User: The target is a DUF6575 domain-containing protein: MNLLPTGTQLGKLELLEVYQDVLGPKCFSVKNENTQRFMVYWSGDYDNGQCIKWAYIPVTKPLLASLLNKEVSFHDAFHSSDKLYLATIYTNEVGKPAKVELLNTTSKHLVNLPPVDFEIDFEEACMF

The starting design is a 63-residue minibinder: NNPLSREELLILRNMAEIPFQARDTLLERRLARGEDPEETIRQLRENYESYQEDMDWFEERLQ

Here is the predicted structure of the unmutated complex.
């Protein structure tokens, strides 16, 4: 497993829009200080809540528009992306961060990604 | 054993802030719609308290 140097791939993130909230924000978009956009998906918790993974893919404005118009599924966007950044947060037994890893990978089977029937909640998609 | 550098802590703090902001945004929309205002205000308070606890954790380790 190759770990990326911290801070070189994502930069400082700013929330753009939240697309799904099932027991908390599950899918949202962000922008870094270089105006690069990413779609973020909560891959889930692993190891009984001690390992949480967030999957990031770069998105262009046209791809984002296609996702929102349902011309491209989130499943296909995540699985076809040339880059997947996987942020893994390991927490201690009281839920505080103890370790963080950022992995750039093309191995999509290593992480839960949006399923084929994933849908966004447009009622919540009105900001930023 | 030197678990997290300052640079790593700053990046992790930024990444950790985003879900709290997203949750706050969704709850504020619910409140603006008048949905279950007492429960929504309670959840906003809980979300802010969790956010503050995590930020205090980072601040302690950053300086």
């Amino acid at each position: 497993m190759n770990l990326l140097p911290t801070g070189t791939q994502l930069g400082k993130l700013e929330l753009l829009e939240v697309y799904q909230d099932v027991l908390g924000p599950k899918c949202f978009s962000v922008k870094n200080e270089n105006t690069q956009r990413f779609m973020v998906y909560w891959s889930g918790d692993y190891d009984n809540g001690q390992c949480i993974k967030w999957a990031y893919i770069p998105v262009t404005k046209p791809l984002l528009a296609s996702l929102l118009n349902k011309e491209v599924s989130f499943h296909d966007a995540f699985h076809s992306s040339d880059k997947l950044y996987l942020a893994t947060i390991y927490t201690n037994e009281v839920g505080k961060p103890a370790k963080v890893e950022l992995l750039n990978t093309t191995s999509k089977h290593l992480v839960n990604l949006p399923p084929v029937d994933f849908e966004i909640d447009f009622e919540e998609a009105c900001m930023f | 054993n030197n678990p997290l550098s300052r640079e790593e802590l700053l990046i992790l703090r930024n990444m950790a802030e985003i879900p709290f902001q997203a949750r706050d945004t969704l709850l504020e929309r619910r409140l603006a719609r008048g949905e279950d205002p007492e429960e929504t205000i309670r959840q906003l308070r809980e979300n802010y308290e969790s956010y503050q606890e995590d930020m205090d954790w980072f601040e302690e380790r950053l300086q």

Where do they meet?

Model: The binder's first helix lies across target strands bearing L13, L15, F28, I89 and V100, and its arginines pair with target E17 and D21. Its second helix reaches the target loop at K96 and P97. Every structure and binding verdict here is computed, not measured.

User: The first step swaps binder N to D at position 14, A to S at 22 and L to K at 26. N14 contacts target K12 and L13, A22 target L15 and P25, and L26 target V18 and D21. Should I expect binding to stay intact, or change?

Model: It should stay intact, so the parent sequence, the best so far, stands. The pose shifts and D14 loses a hydrogen bond to the target's L13 backbone. Possibly in compensation, S22 hydrogen-bonds to target D21, while K26 forms salt bridges with target D21 and E124.

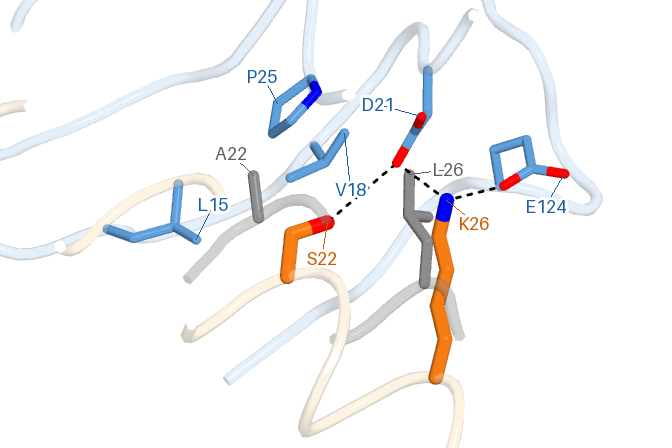
A to S at position 22 and L to K at 26 near target D21 and E124, with old side chains gray, new ones orange and target residues blue. Dashes in these pictures mark polar contacts in a single prediction; a bond that most other predictions lack is treated as absent in the text.

User: Binder R33, on the first helix, has no lasting target contact. Does R to Y at position 33 compromise recognition?

Model: No, predicted recognition is unaffected. Tyrosine finds no steady partner either, so the parent sequence stays.

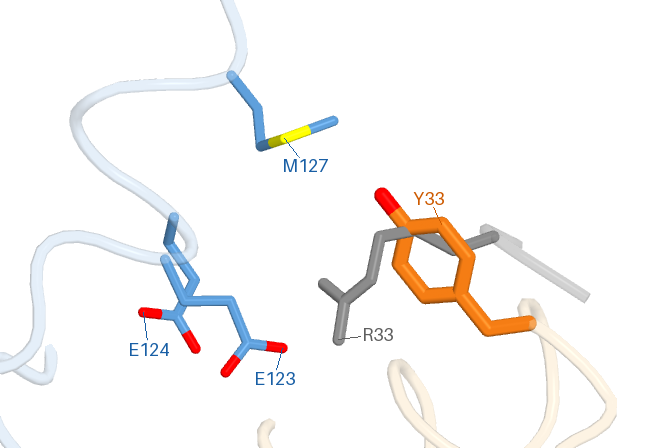
R to Y at position 33, with target E123, E124 and M127.

User: Binder I18 rests against target L13, E14, L15 and F28, P19 against target W54, and R23 against target P25. Can a variant with I to K at position 18, P to F at 19 and R to I at 23 out-bind the parent sequence?

Model: No, it is predicted to fall short, with no reliable placement on the target. Burying lysine's charge among hydrophobic residues could be costly, though any of the swaps may contribute.

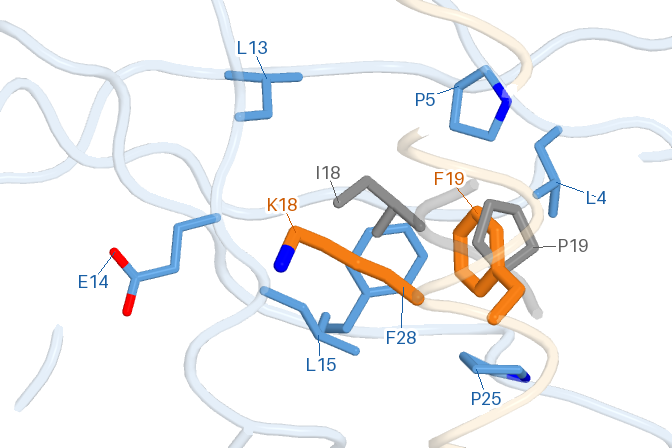
I to K at position 18 and P to F at 19, with target L13, L15, P25 and F28.

User: Might R to K at position 33, replacing that unengaged arginine, bind more poorly?

Model: No, binding should be similar. Lysine keeps the charge and only grazes target E123, again suggesting a peripheral position.

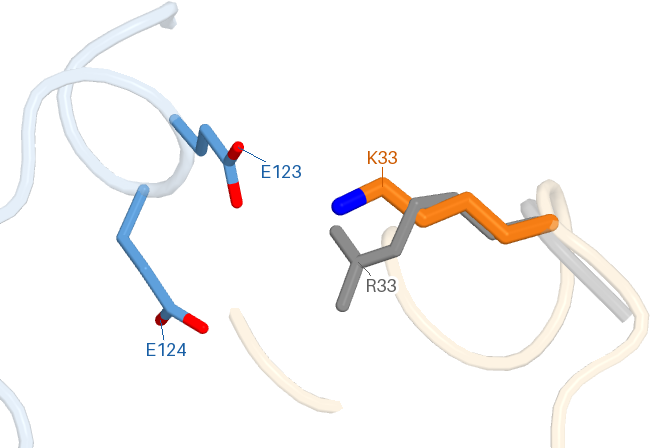
R to K at position 33, with target E123 and E124.

User: Give me a call on E to Y at position 7, M to W at 15 and T to E at 25. Binder M15 leans on target Y56, while E7 skims target T6 and G7, and T25 target L15. Keep, cut, or indifferent?

Model: Cut; predicted binding worsens and the pose becomes uncertain. Tryptophan may be too bulky for the space flexible methionine fills, but its effect is not isolated.

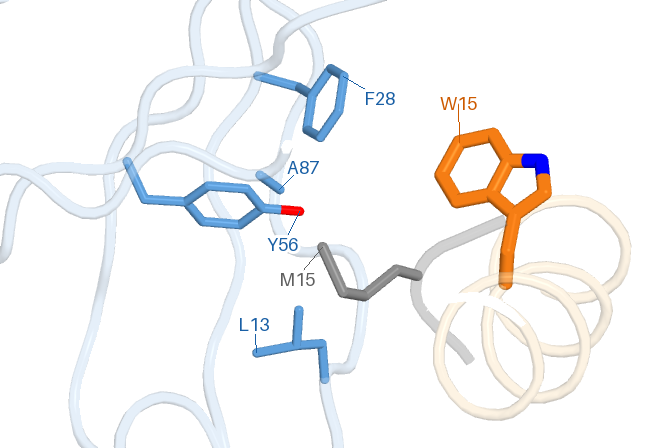
M to W at position 15, overlaid on the parent pose, with target F28, Y56 and A87.

User: Next come I to N at position 11, I to F at 18 and R to K at 29. Binder I11 brushes target G7, I18 occupies the target's L13–F28 patch, and R29 pairs with target E17. Is binding left intact, or changed?

Model: Changed for the worse, in the prediction, and no dependable pose emerges. A rigid ring may fit poorly at 18, although the other swaps could also be responsible.

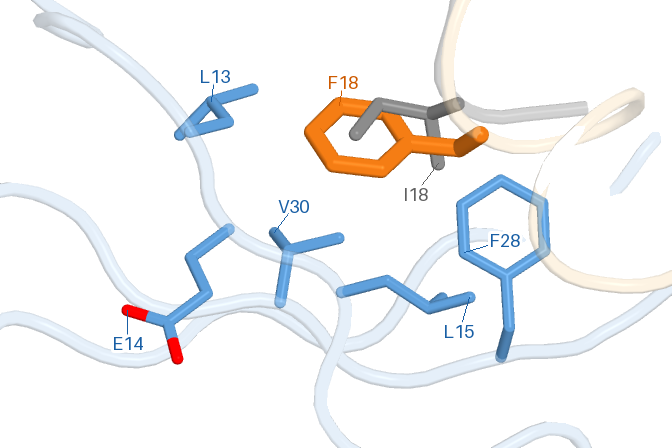
I to F at position 18, with target L13, L15, F28 and V30.

User: On the binder's second helix, W57 lies against target K96 and P97. Does W to Y at position 57 compromise recognition?

Model: No, modelled recognition holds. Tyrosine still meets target K96 and hydrogen-bonds to the backbone of target P97, so a smaller aromatic seems adequate here.

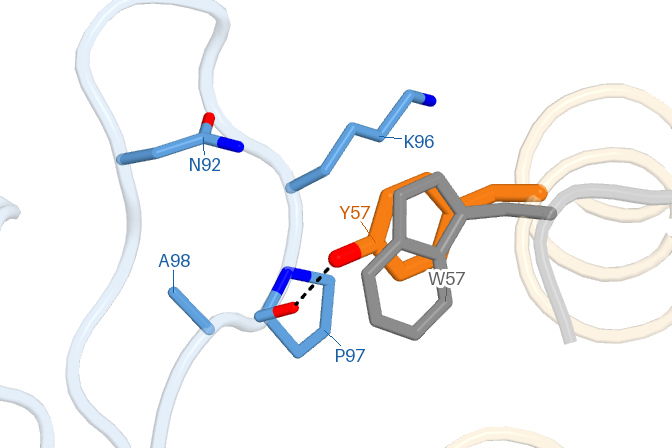
W to Y at position 57, with target K96 and P97.

User: Binder T25 only skims target L15. Can T to A at position 25 beat the parent sequence?

Model: No, the prediction is a tie. Alanine meets target F128, and binder L26 and R29 pick up target F122 and C126, respectively, apparently with little net benefit.

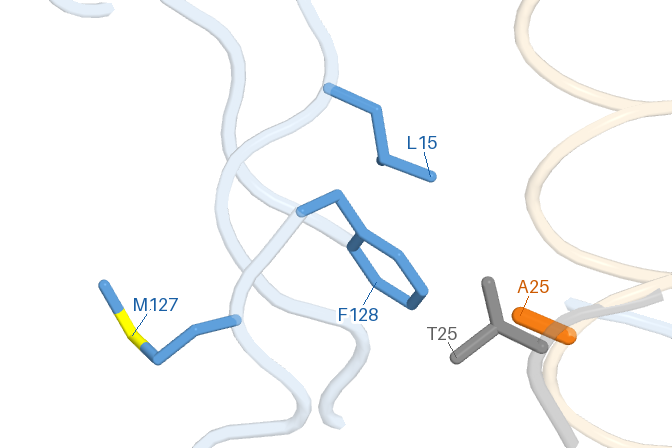
T to A at position 25, with target L15 and F128.

User: Might I to T at position 11, where isoleucine brushes target G7, weaken binding?

Model: No, similar binding is expected. Threonine settles against target P5, suggesting this edge needs no large hydrophobic side chain.

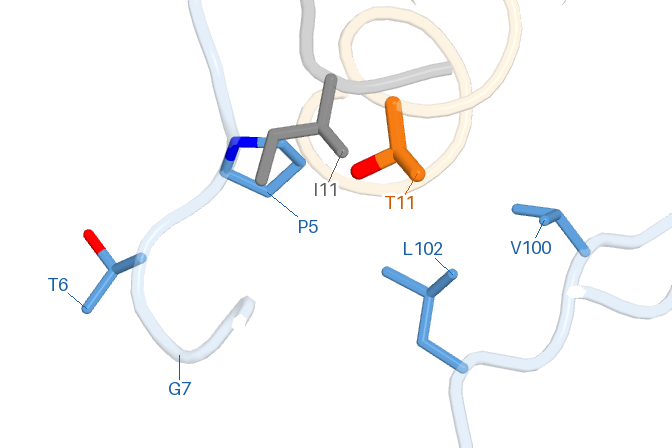
I to T at position 11, with target P5 and G7.

User: Binder E8, early in the first helix, has no steady partner. Is E to H at position 8 keep, cut, or indifferent?

Model: Indifferent; computed binding is flat. Histidine reaches target L4, perhaps too peripheral to matter. No swap so far is carried forward.

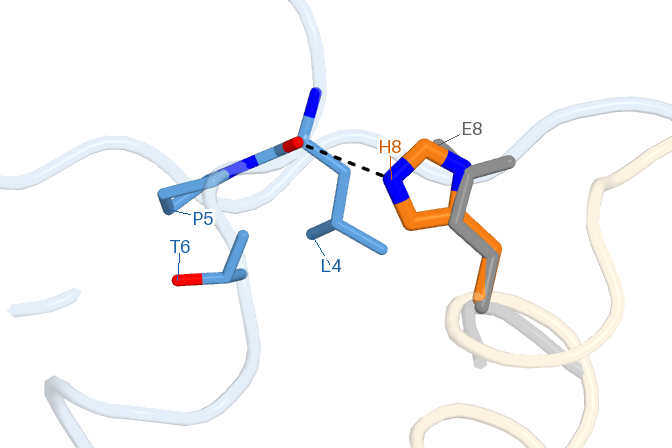
E to H at position 8, with target L4 and P5.

User: Now take Q to E at position 21, D to R at 24 and L to S at 26. Binder Q21 grazes target L15, D24 has no stable contact, and L26 meets target V18 and D21. Should binding hold, or change?

Model: It is predicted to change greatly for the better, and this becomes the parent sequence. S26 hydrogen-bonds to target D21, binder E21 rests on target L15, and R24 stays unengaged. Binder A22 and T25 now reach target V18, and R23 reaches target D21. A small hydroxyl side chain may suit that aspartate and let the helix settle closer, but the credit belongs to the three swaps together.

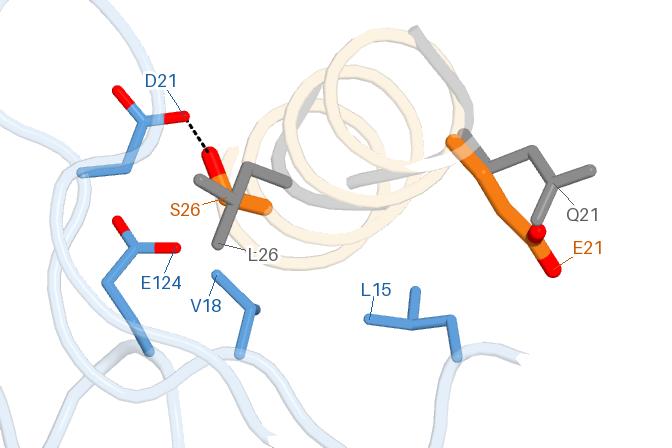
L to S at position 26 and Q to E at 21, with target L15, V18 and D21.

User: Binder P19 sits within the first helix, against target W54. Does P to E at position 19 compromise recognition?

Model: No, predicted recognition improves greatly, making this the new parent sequence. E19 contacts target P25 instead. Binder E8, M15 and I18 gain target V100, I89 and V30, respectively, though some contacts go, including binder E53's salt bridge with target K96. Proline cannot donate a helical backbone hydrogen bond, so removing it may help the helix seat; glutamate's charge need not be the cause.

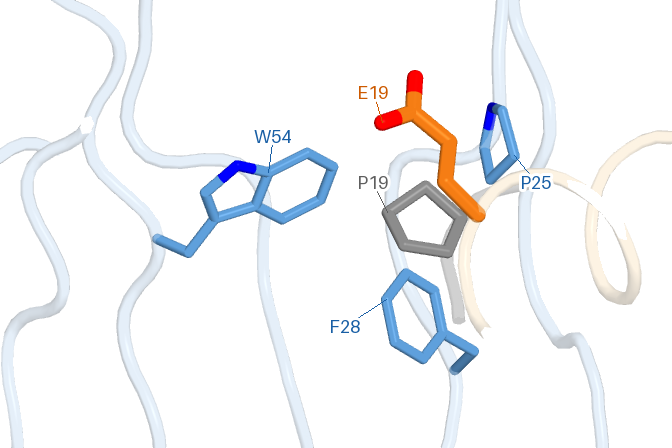
P to E at position 19, with target P25, F28 and W54.

User: Binder L12 nestles among target I89, P97 and V100, M15 meets target I89, and F58 grazes target P97. Can L to G at position 12, M to Q at 15 and F to L at 58 out-bind the parent sequence?

Model: No, the variant is expected to fall far short, and its placement is unreliable. The swaps probably strip away hydrophobic contact, and glycine may also loosen the helix.

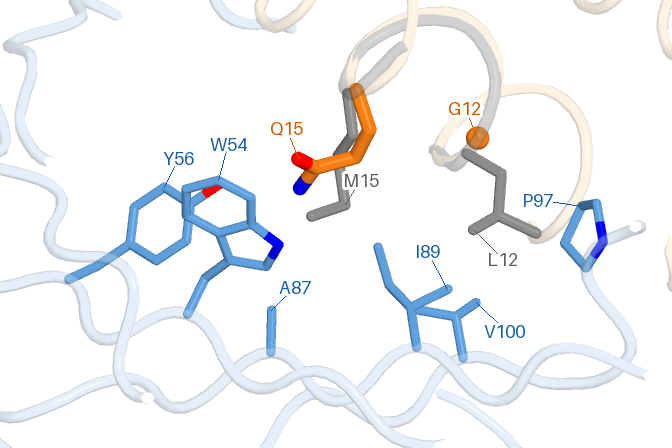
L to G at position 12 and M to Q at 15, overlaid on the parent pose, with target I89, P97 and V100.

User: Consider E to Q at position 7, S to V at 26 and R to V at 29. Binder E7 is now unengaged, S26 hydrogen-bonds to target D21, and R29 bonds to the target's E17 and V18 backbone. Might this variant bind more poorly?

Model: Yes, poorer binding is expected. Q7 brushes target P5 and both valines touch target F122, but the salt bridge and hydrogen bonds from 26 and 29 disappear. Nonpolar contact seems a poor substitute beside these acidic residues.

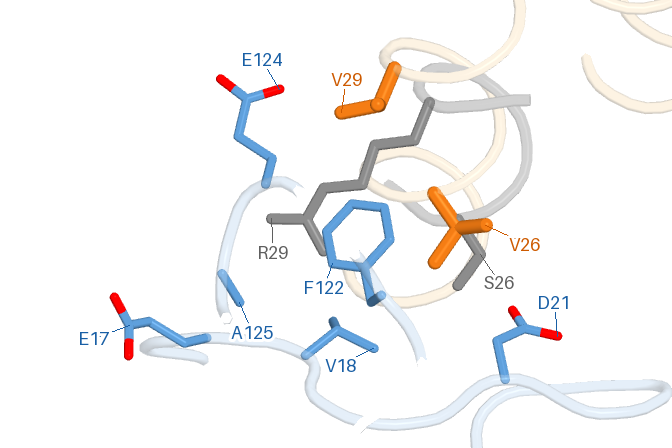
R to V at position 29 and S to V at 26, with target E17, D21 and F122.

User: What is the call on E to M at position 7, T to F at 25 and W to Y at 57? Binder E7 is free, T25 touches target V18, and W57 covers target K96 and P97.

Model: Cut; modelled binding worsens sharply. M7 reaches target P5, F25 meets target L15 and V18, and Y57 keeps its loop partners, but binder R23 stops nestling against target D21. Since Y57 alone was neutral in the starting design, suspicion leans toward the others, perhaps bulky F25 propping up the helix.

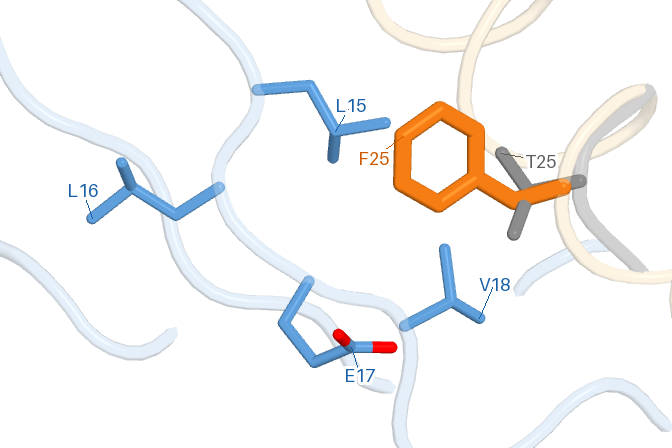
T to F at position 25, with target L15 and V18.

User: Binder R23 lies along target G24 and P25 and forms a salt bridge with target D21. Should R to M at position 23 leave binding intact, or change it?

Model: Change it, much for the worse, by prediction. Methionine only skims target G24 and P25, and binder E19's added contact with target W54 does not compensate. This lone swap suggests that the charge pair and its surrounding fit matter greatly.

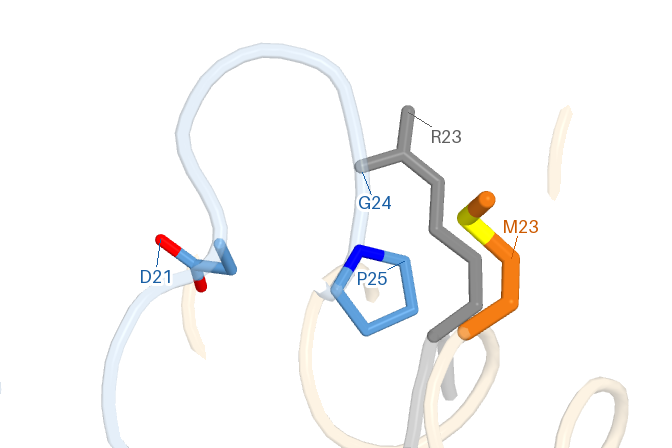
R to M at position 23, with target D21, G24 and P25.

User: Binder A22 tucks against target L15 and P25. Does A to W at position 22 compromise recognition?

Model: Yes, predicted recognition suffers badly. Tryptophan reaches target V18, G24, P25 and F128 and hydrogen-bonds to target D21, but the pose shifts and binder I18 loses target F28 and V30. The ring appears to pry its neighbours away.

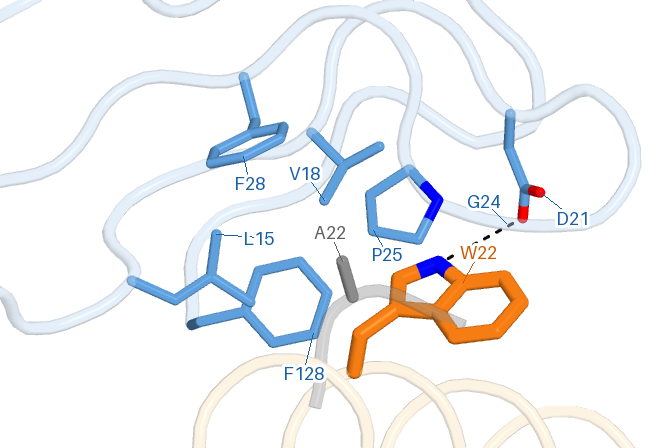
A to W at position 22, with target V18, D21, P25 and F128.

User: Can A to L at position 22, in that same niche, out-bind the parent sequence?

Model: No, it should fall far short. Leucine adds target V18 and F28, yet binder I18 loses target E14 and V30, and E19 loses target P25. With serine tolerated in the first step's combination, size is the likely limit.

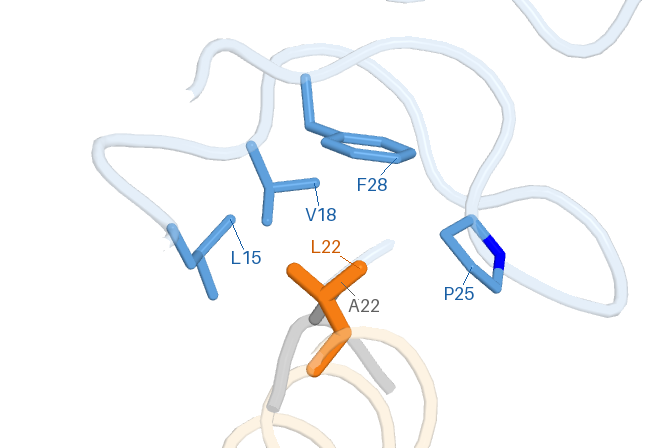
A to L at position 22, with target L15, V18, P25 and F28.

User: Binder loop residue L4 touches target A98, E8 meets target V100, and I18 fills the patch around target F28 and V30. Might L to I at position 4, E to W at 8 and I to Y at 18 bind more poorly?

Model: Yes, far poorer binding is expected, with no trustworthy pose to explain it. Lysine, phenylalanine and tyrosine at 18 all accompany losses, suggesting a snug aliphatic fit, though none appears alone.

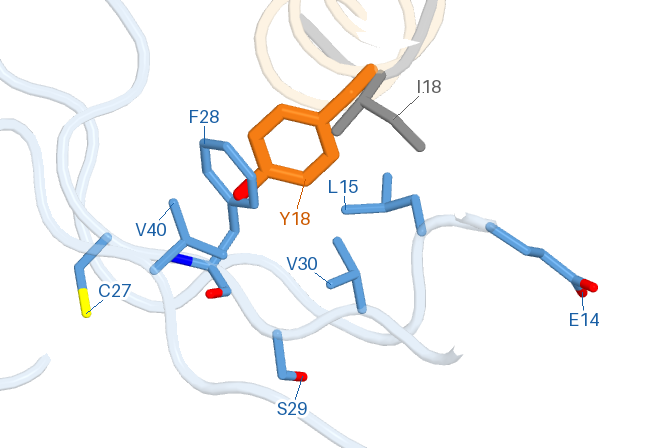
I to Y at position 18, overlaid on the parent pose, with target L15, F28 and V30.

User: Which design comes out best?

Model: The one carrying P to E at position 19, Q to E at 21, D to R at 24 and L to S at 26. It has a confidently modelled interface and is predicted to bind far better than the start: NNPLSREELLILRNMAEIEFEARRTSLERRLARGEDPEETIRQLRENYESYQEDMDWFEERLQ

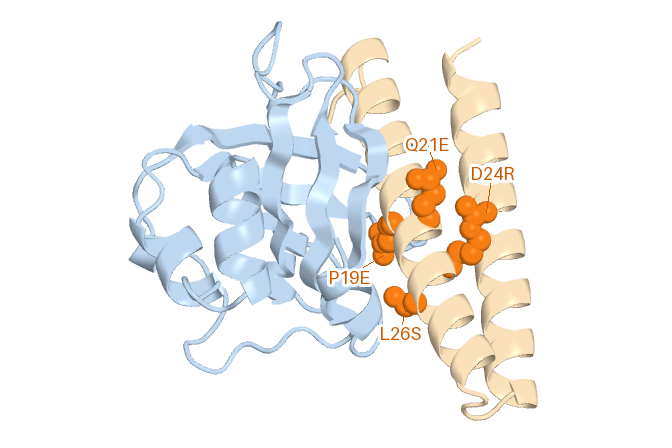
The final complex, with the target pale blue, the binder pale orange and side chains that differ from the start as orange spheres.

User: What does this target want from a binder?

Model: The predictions favor a helix with a hydrophobic stretch followed by a polar one. Binder L12 and M15 cover the region around target I89, and I18 fits among target L13, L15, F28 and V30, though the evidence comes from combined swaps. An aromatic at binder 57 covers target K96 and P97.

Further along, they favor binder R23 and a small hydrogen-bonding residue at 26 facing target D21, with R29 facing target E17; the case for R23 is the most direct. Keep binder position 22 small, and avoid proline at 19. Be wary of charge or rings at 18, bulk at 25, and nonpolar replacements at 23, 26 and 29. A larger side chain can add contacts and still weaken predicted binding if it unseats its neighbours.